# Reading the interface between a minibinder and a YkgJ family protein

The target is a YkgJ family cysteine cluster protein from Aquabacterium lacunae, or possibly one domain of it. Its binding site spans several helices and loops, mixing nonpolar patches with side chains of both charges.

Target sequence: MHTLISTGMTPMQPTASIDQIATQEFKVAFPELQAQPVQQAQLRFFKRLDDAVADALSRTSVACQAGCDHCCHYVIRATGAELLMIRQHLLDHFPASRIKEVIDRAKANVQAGKGLSNEQLTAINLACPFLSAGQCTIYPVRPANCRGYHSTDAQQCRDTFERPQDVLPRKVARAVEDAAGGVLGGYLDAQKRAGLDTREYELSSALVEAMASPQLAQRLKAGKKTLQKARVMAGGA

Starting minibinder, 83 residues: GLRELLDQILDLLARVRAIRRWTSFSQFDGVALLRATRANPQISDRDKREIEALFNAAYEADSDDEMDREIDELEALIRRIQQ

Here is the predicted structure of the unmutated complex.
Amino acid sequence: MHTLISTGMTPMQPTASIDQIATQEFKVAFPELQAQPVQQAQLRFFKRLDDAVADALSRTSVACQAGCDHCCHYVIRATGAELLMIRQHLLDHFPASRIKEVIDRAKANVQAGKGLSNEQLTAINLACPFLSAGQCTIYPVRPANCRGYHSTDAQQCRDTFERPQDVLPRKVARAVEDAAGGVLGGYLDAQKRAGLDTREYELSSALVEAMASPQLAQRLKAGKKTLQKARVMAGGA
Amino acid sequence: GLRELLDQILDLLARVRAIRRWTSFSQFDGVALLRATRANPQISDRDKREIEALFNAAYEADSDDEMDREIDELEALIRRIQQ
């Protein structure tokens, strides 16, 4: 006996499953990817993702507060489409000296993670290159993977930050994670069906390459590695 | 305890299957659950090794079909241990 109560009672407003959420996102996102530049489709996807997270948050207790930056020290993944948007955001809004500071932080992270296995990377803190004074300096274009994490246990979150080597199982707002995961999964399926590169790259190595390389958009659209030297974390070599 | 750990593994695999990929958060959870598996004295050394091998195969799968097969095998193993 699971899923829905077998007593004949229907939840007053049953929530959509992850698969239902993903299917709905695919139906919307795939036509958008066919009809407009990928960056525009990505912004529309971010809006739907944020709306789904906000809706789930309205019915959920969480421990996260403004200014908490502990999860910005985890290994962060970003897609090629996200790196393209981040690159453009930096070029549009950051002075050259701030861009250099961000790239230098990313290079330090690359060096600190060099040669580490996935498990070893998970067990260390690497401050996001975009973290400043507890705030994300690229908030409007932050990766999808940064939008759906909401802890229900502030002490465990602090413990993970203070002792990253322990790698404790997360205590998260499940409804928020399911909503975010469903929207993200559906969007990535739409990108894959549209022939785009859907690999997820390690953010710091991807950023260093993205800021030094032309033709990101061309490789992304061709389904090739958007970033040829960056560490691939998911989506195949 | 053991029952909670095994239920958490099954929940993680269901989410990975539904999303059809490992996200940053499911990868983190995978590492945490493998470490908890290694530390659990109620799981045999053979089962610990098999759990880790199947997790890694599912994580490194090159296609959705391969990932689904590895997840199916891991789910079957977990359910056997639950009995």
């Amino acid at each position: 006996m699971h899923t829905l109560i077998s007593t004949g009672m229907t939840p007053m407003q049953p929530t959509a499953s992850i698969d239902q959420i993903a299917t709905q996102e695919f139906k919307v996102a795939f036509p958008e990817l066919q009809a407009q530049p990928v960056q525009q489709a990505q912004l529309r996807f971010f809006k739907r993702l944020d709306d789904a997270v906000a809706d789930a948050l309205s019915r959920t207790s969480v421990a996260c507060q403004a200014g908490c930056d502990h999860c910005c020290h985890y290994v962060i993944r970003a897609t090629g489409a996200e790196l393209l948007m981040i690159r453009q955001h930096l070029l549009d809004h950051f002075p050259a000296s701030r861009i250099k500071e961000v790239i230098d932080r990313a290079k330090a992270n690359v060096q600190a993670g060099k040669g580490l296995s996935n498990e070893q990377l998970t067990a260390i803190n690497l401050a996001c290159p975009f973290l400043s004074a507890g705030q994300c300096t690229i908030y409007p274009v932050r990766p999808a993977n940064c939008r759906g994490y909401h802890s229900t246990d502030a002490q465990q979150c602090r413990d993970t930050f203070e002792r990253p080597q322990d790698v404790l199982p997360r205590k998260v707002a499940r409804a928020v994670e399911d909503a975010a995961g469903g929207v993200l999964g559906g969007y990535l399926d739409a990108q894959k069906r549209a022939g785009l590169d859907t690999r997820e790259y390690e953010l710091s190595s991807a950023l260093v390459e993205a800021m030094a390389s032309p033709q990101l958009a061309q490789r992304l659209k061709a389904g090739k590695k958007t970033l040829q030297k960056a560490r691939v974390m998911a989506g195949g070599a | 305890g053991l029952r909670e750990l095994l239920d958490q593994i099954l929940d993680l695999l269901a989410r990975v299957r539904a999303i059809r990929r490992w996200t940053s958060f499911s990868q983190f959870d995978g590492v945490a659950l493998l470490r908890a598996t290694r530390a659990n004295p109620q799981i045999s050394d053979r089962d610990k090794r098999e759990i880790e091998a199947l997790f890694n195969a599912a994580y490194e799968a090159d296609s959705d079909d391969e990932m689904d097969r590895e997840i199916d095998e891991l789910e079957a193993l977990i359910r056997r241990i639950q009995q």

Nothing here is measured in a lab: structures and outcomes alike are computed. Each step makes one swap in the working design, the best binder so far, and is judged against it. Only improvements are carried forward.

## Helix 2 and the target's loops

Step 1 makes F28T, and the variant is predicted to bind about as well as the working design. Binder F28 rests against target Y74, T122, T160, V167 and R170. The smaller threonine reaches only T122 and R170, but adds a hydrogen bond to R170, which may offset the lost packing. F28 stays.

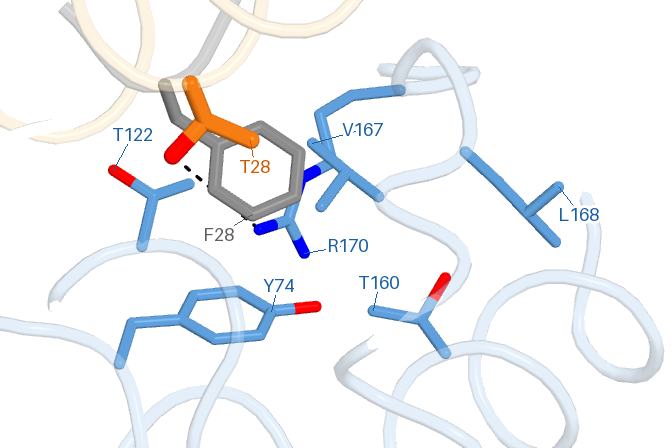
F28T near target Y74, T122, V167 and R170, with the old side chain gray, the new one orange and target residues blue. Throughout, dashed lines are the polar contacts of just the one model drawn; the discussion ignores those that don't recur across predictions.

## Charged positions on helices 1 and 4

Following R15H in step 2, predicted affinity is maintained. On helix 1, binder R15 lies against target I18 and R174 and forms a salt bridge with E177, but also sits near the positive charges of R170 and R174. Histidine touches R174 and E177 without the bridge. Giving up attraction and repulsion together may roughly cancel, and the swap is not kept.

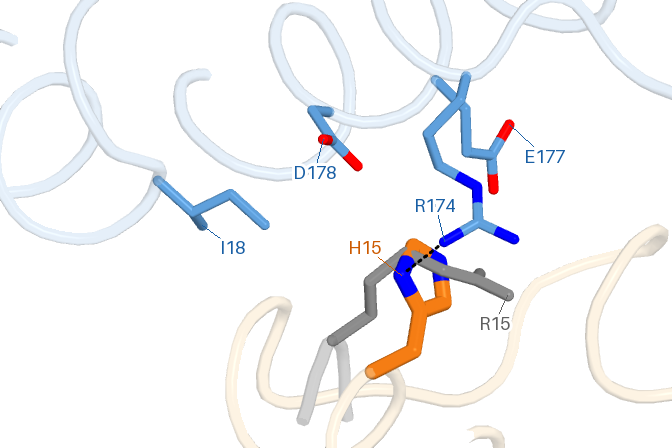
R15H beside target I18, R174, E177 and D178.

Swapping in R15E at step 3 leaves a far weaker binder in the prediction, so arginine remains. The variant cannot be placed reliably on the target, leaving no new contacts to read. Glutamate might seem a good partner for the target's arginines, but target E177 and D178 are also close and could repel it.

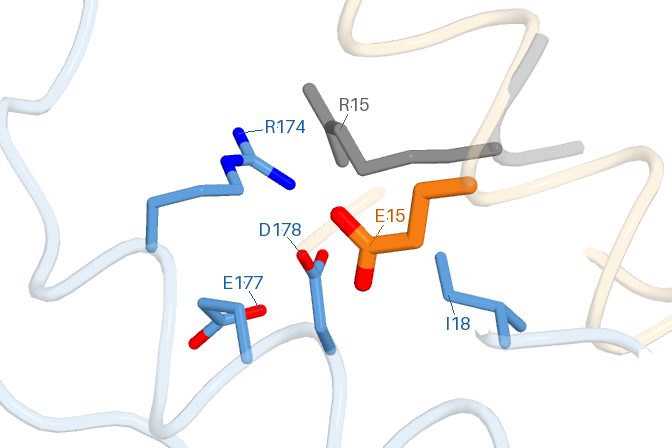
R15E shown with target I18, R174, E177 and D178.

With D64N in place at step 4, modelled binding is about the same. Binder D64, on helix 4, forms a salt bridge with target K192, whereas neutral asparagine only grazes target D189. That bridge appears to add little, as is common for charge pairs open to water. The working design is unchanged.

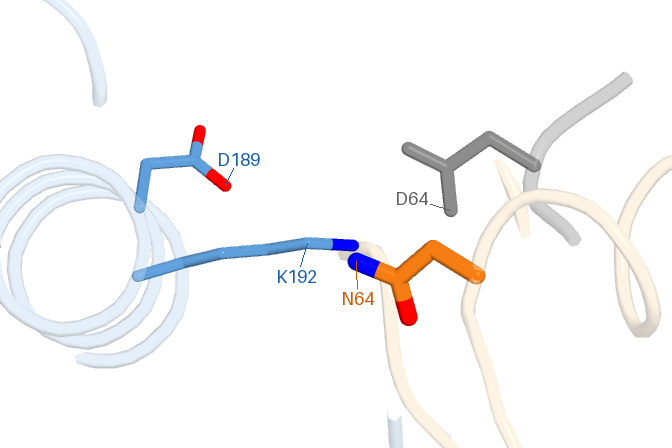
D64N next to target D189 and K192.

## The contact face of helix 2

Step 5 tries F28H, and predicted binding improves greatly. Histidine keeps the ring's packing against target Y74, T122, V167 and R170, gives up T160, and forms a hydrogen bond to the backbone of target L168. Nearby, binder S24 gains a hydrogen bond to the backbone of target V75, and binder Q27 gains one to target T122.

Phenylalanine offers a ring and threonine a polar group; histidine probably succeeds by offering both. F28H joins the working design.

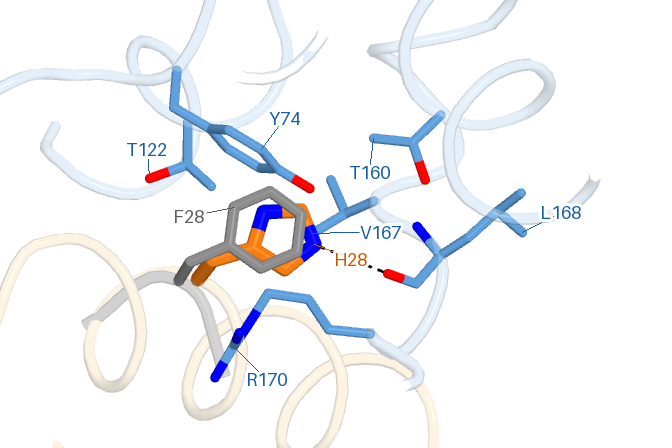
F28H among target Y74, T122, V167, L168 and R170.

In step 6, the S24N variant is predicted to bind more weakly than this new working design. The hydroxyl of binder S24 hydrogen-bonds to the target backbone at V75 and R77. Asparagine keeps the R77 bond and touches target Y74 and N145, but loses the V75 bond and the link from its own backbone to N145. The larger amide seems to fit less well so close to the target's main chain. S24 stays.

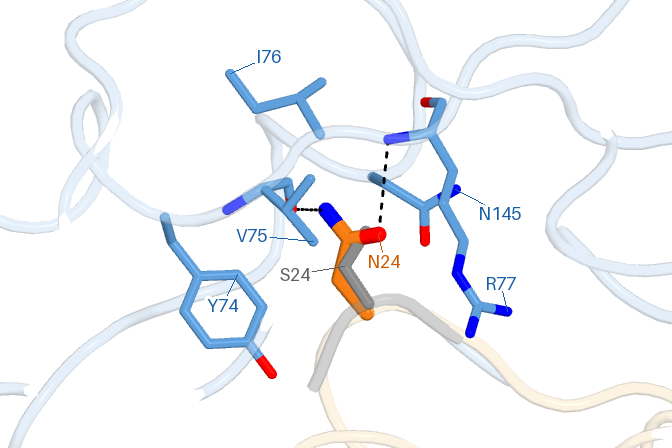
S24N near target Y74, V75, R77 and N145.

After Q27M in step 7, computed affinity decreases. Binder Q27 hydrogen-bonds to target R77 and T122, while methionine merely leans on R77. Binder Y59 also loses its hydrogen bonds to target R77 and N118. A nonpolar chain of similar length apparently cannot stand in for the amide in this polar network, and the swap is dropped.

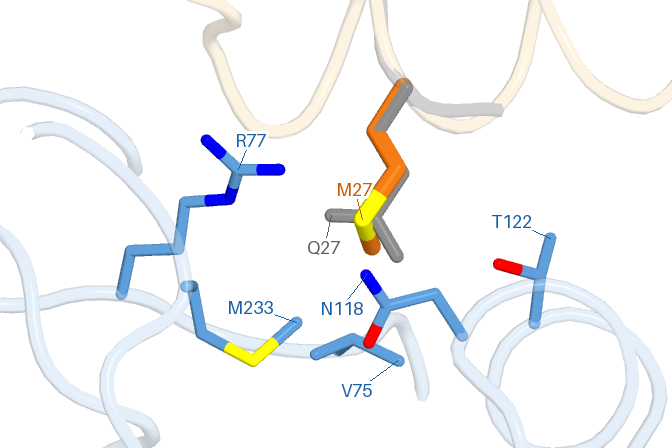
Q27M near target R77, N118 and T122.

## The end of helix 1 and the adjoining loop

Introducing R21F at step 8 is expected to make the binder weaker. In the binder's loop, R21 lies along target L188 and forms a salt bridge with target E200. Phenylalanine retains only the L188 contact. Arginine likely suits this spot because its aliphatic stem and charged tip each find a partner, despite the like charge of target R77 nearby. R21 is retained.

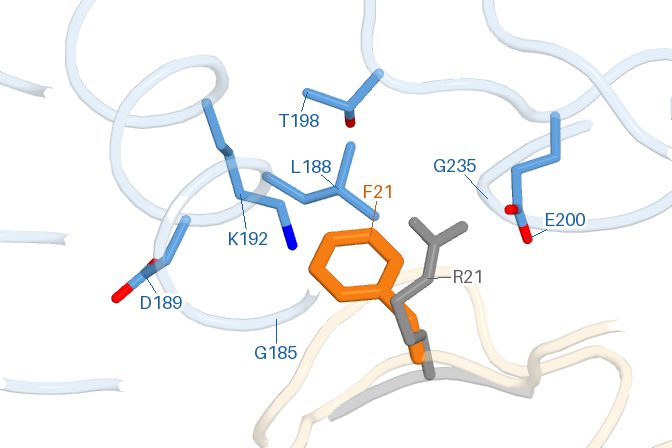
R21F near target L188, T198 and E200.

With I19L at step 9, predicted binding is weaker than for the working design. Both isomers touch target I18 and G181, so the local contacts do not explain the difference. Binder S24 loses its hold on target N145, hinting that moving the side chain's branch shifts how the binder sits. I19 stays.

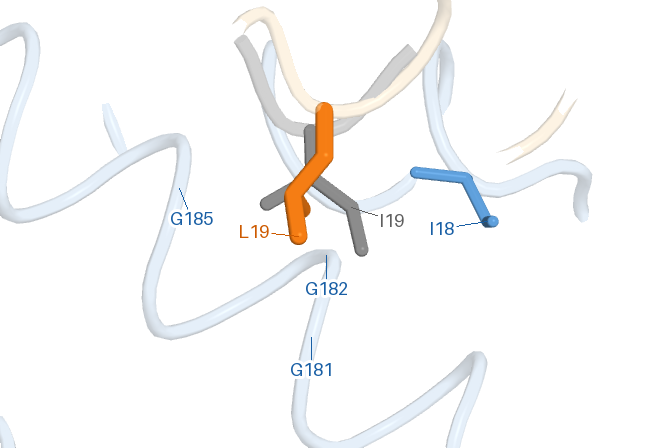
I19L beside target I18, G181 and G185.

## Across the helical bundle

Step 10 brings R79V, and modelled binding holds. Neither arginine nor valine makes lasting contact with the target from this helix 4 position, which probably explains why charge and size can change without effect. The swap is not adopted.

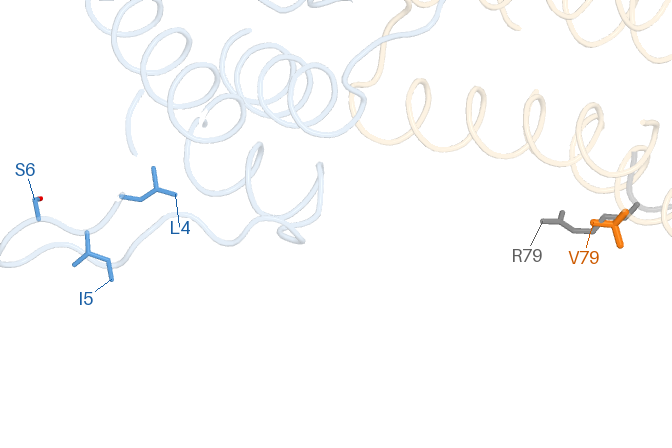
R79V shown with target L4, I5 and S6.

The E60R variant of step 11 binds less tightly in the prediction and is set aside. On helix 3, binder E60 only brushes target A234, and arginine finds no stable partner. Farther off, binder S24 loses its hydrogen bonds with target R77 and N145. The effect may be indirect, since the contacts at position 60 do not account for it.

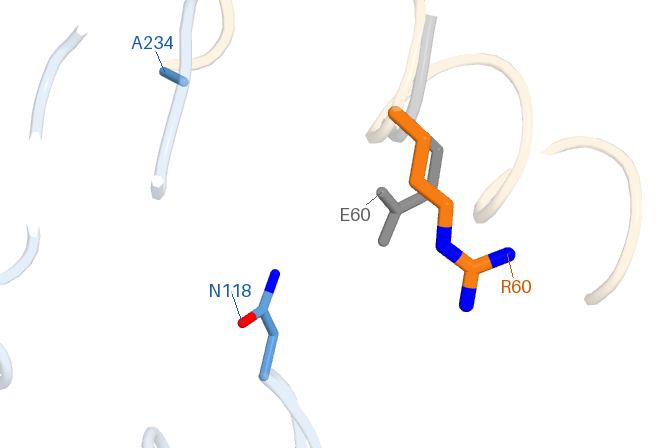
E60R near target N118 and A234.

Following D29P in step 12, predicted affinity falls sharply. Binder D29 forms a salt bridge with target R170, while proline has no persistent contact. Proline also lacks the backbone NH that a helix uses for hydrogen bonding, so it may distort helix 2. Consistent with that, binder W22 and S24 lose their hydrogen bonds to target R77, and S24 its bond to target V75. This swap cannot separate lost charge from backbone strain. D29 remains.

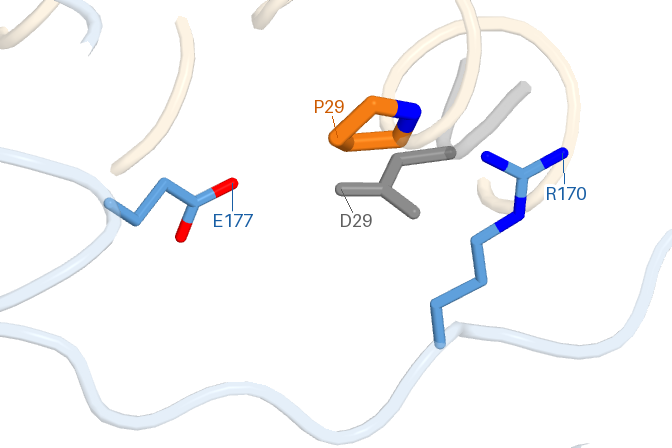
D29P beside target R170 and E177.

Swapping in L13F at step 13 leaves a binder predicted to be about equally good. Neither side chain engages the target from this spot on helix 1, and the binder seems to accommodate the larger ring. The working design keeps L13.

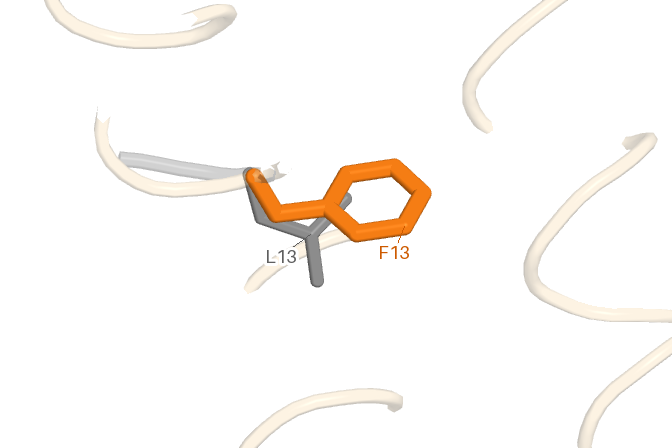
L13F, with no target residue close enough to be drawn.

## Helices 2 and 3 near target N118 and V167

With E60S in place at step 14, computed binding is weaker. Serine, like arginine before it, loses the faint touch on target A234, and binder S24 again gives up its bonds with target R77 and N145. Since such different replacements both do worse, glutamate itself may contribute, perhaps through longer-range electrostatics. E60 stays.

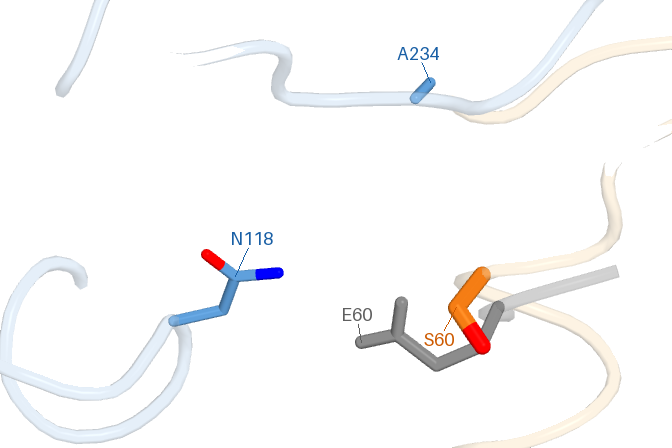
E60S near target N118 and A234.

Step 15 makes Y59S, and predicted binding improves. On helix 3, binder Y59 hydrogen-bonds to target R77 and N118, lies against N118 and A234, and pairs backbone to backbone with G235. Serine has just a hydrogen bond from its backbone to N118. Elsewhere, binder R20 gains a salt bridge with target D19, and binder R21 gains hydrogen bonds to target T198.

Removing the bulky ring may let the binder's loop settle more favorably. Binder S24 loses hydrogen bonds here too, so such losses alone are a poor guide to the outcome. Y59S is carried forward alongside F28H.

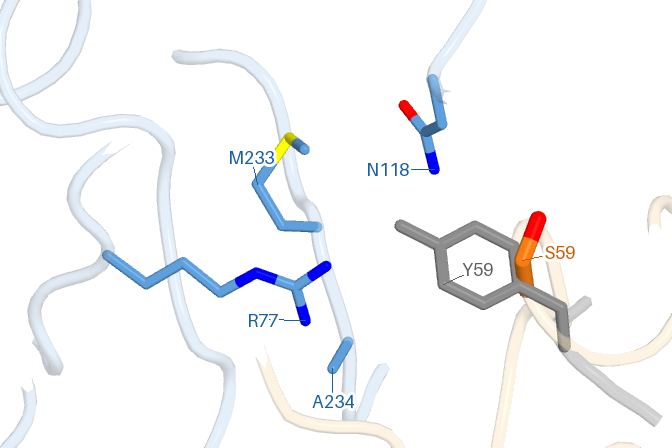
Y59S among target R77, N118, M233 and A234.

In step 16, the R35N variant is predicted to bind tighter than the working design. On helix 2, binder R35 hydrogen-bonds to the backbone of target Q165 and rests on target V167. Asparagine only skims target D166 and V167, so the contacts offer no clear reason for the gain. Possibly holding a long, charged side chain in place costs more than it returns. R35N is kept.

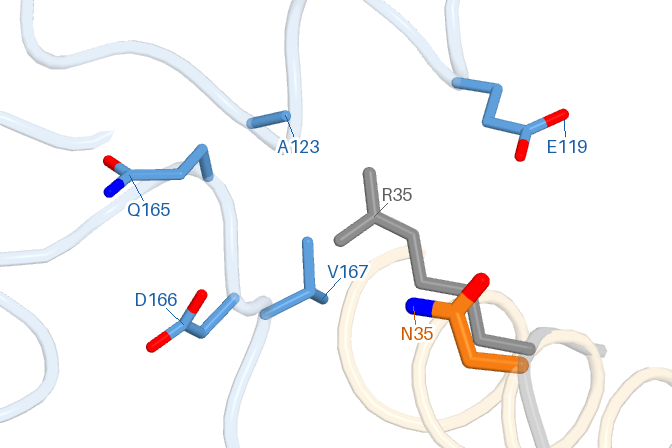
R35N near target E119, Q165, D166 and V167.

## The whole interface

The best design overall is F28H/R35N/Y59S. It has a confidently modelled interface and is predicted to bind far better than the starting design.

Final sequence: GLRELLDQILDLLARVRAIRRWTSFSQHDGVALLNATRANPQISDRDKREIEALFNAASEADSDDEMDREIDELEALIRRIQQ

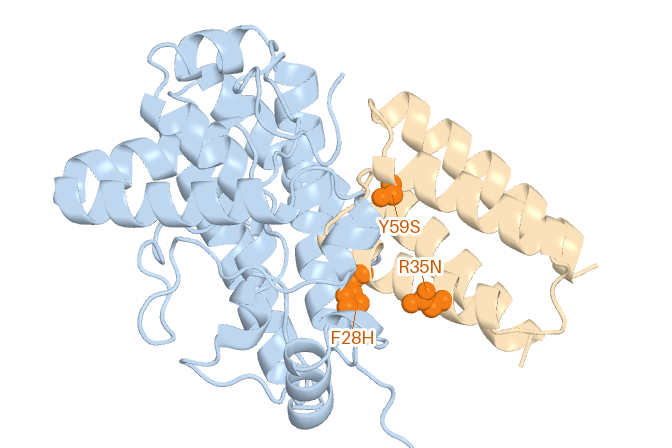
The final complex, with the target pale blue, the binder pale orange and the F28H/R35N/Y59S side chains as orange spheres.

The predictions favor an interface carried by binder helix 2 and the loop before it. Position 28 does best with histidine, a ring that both packs and hydrogen-bonds to the backbone of target L168. Around it, they favor a small hydroxyl at 24, an amide at 27 for target T122, and aspartate at 29 facing target R170. Arginine at 21 serves target L188, T198 and E200, and isoleucine is preferred to leucine at 19.

At binder positions 35 and 59, smaller polar residues are favored even though they touch less of the target. Glutamate is preferred at 60, which in the final model contacts target N118. The swaps tried at 13, 64 and 79 make little difference, as does histidine at 15.

The predictions argue most strongly against glutamate at binder position 15 and proline at 29 in helix 2. They also disfavor enlarging 24 to asparagine, and trading the polar ends of Q27 or R21 for nonpolar side chains.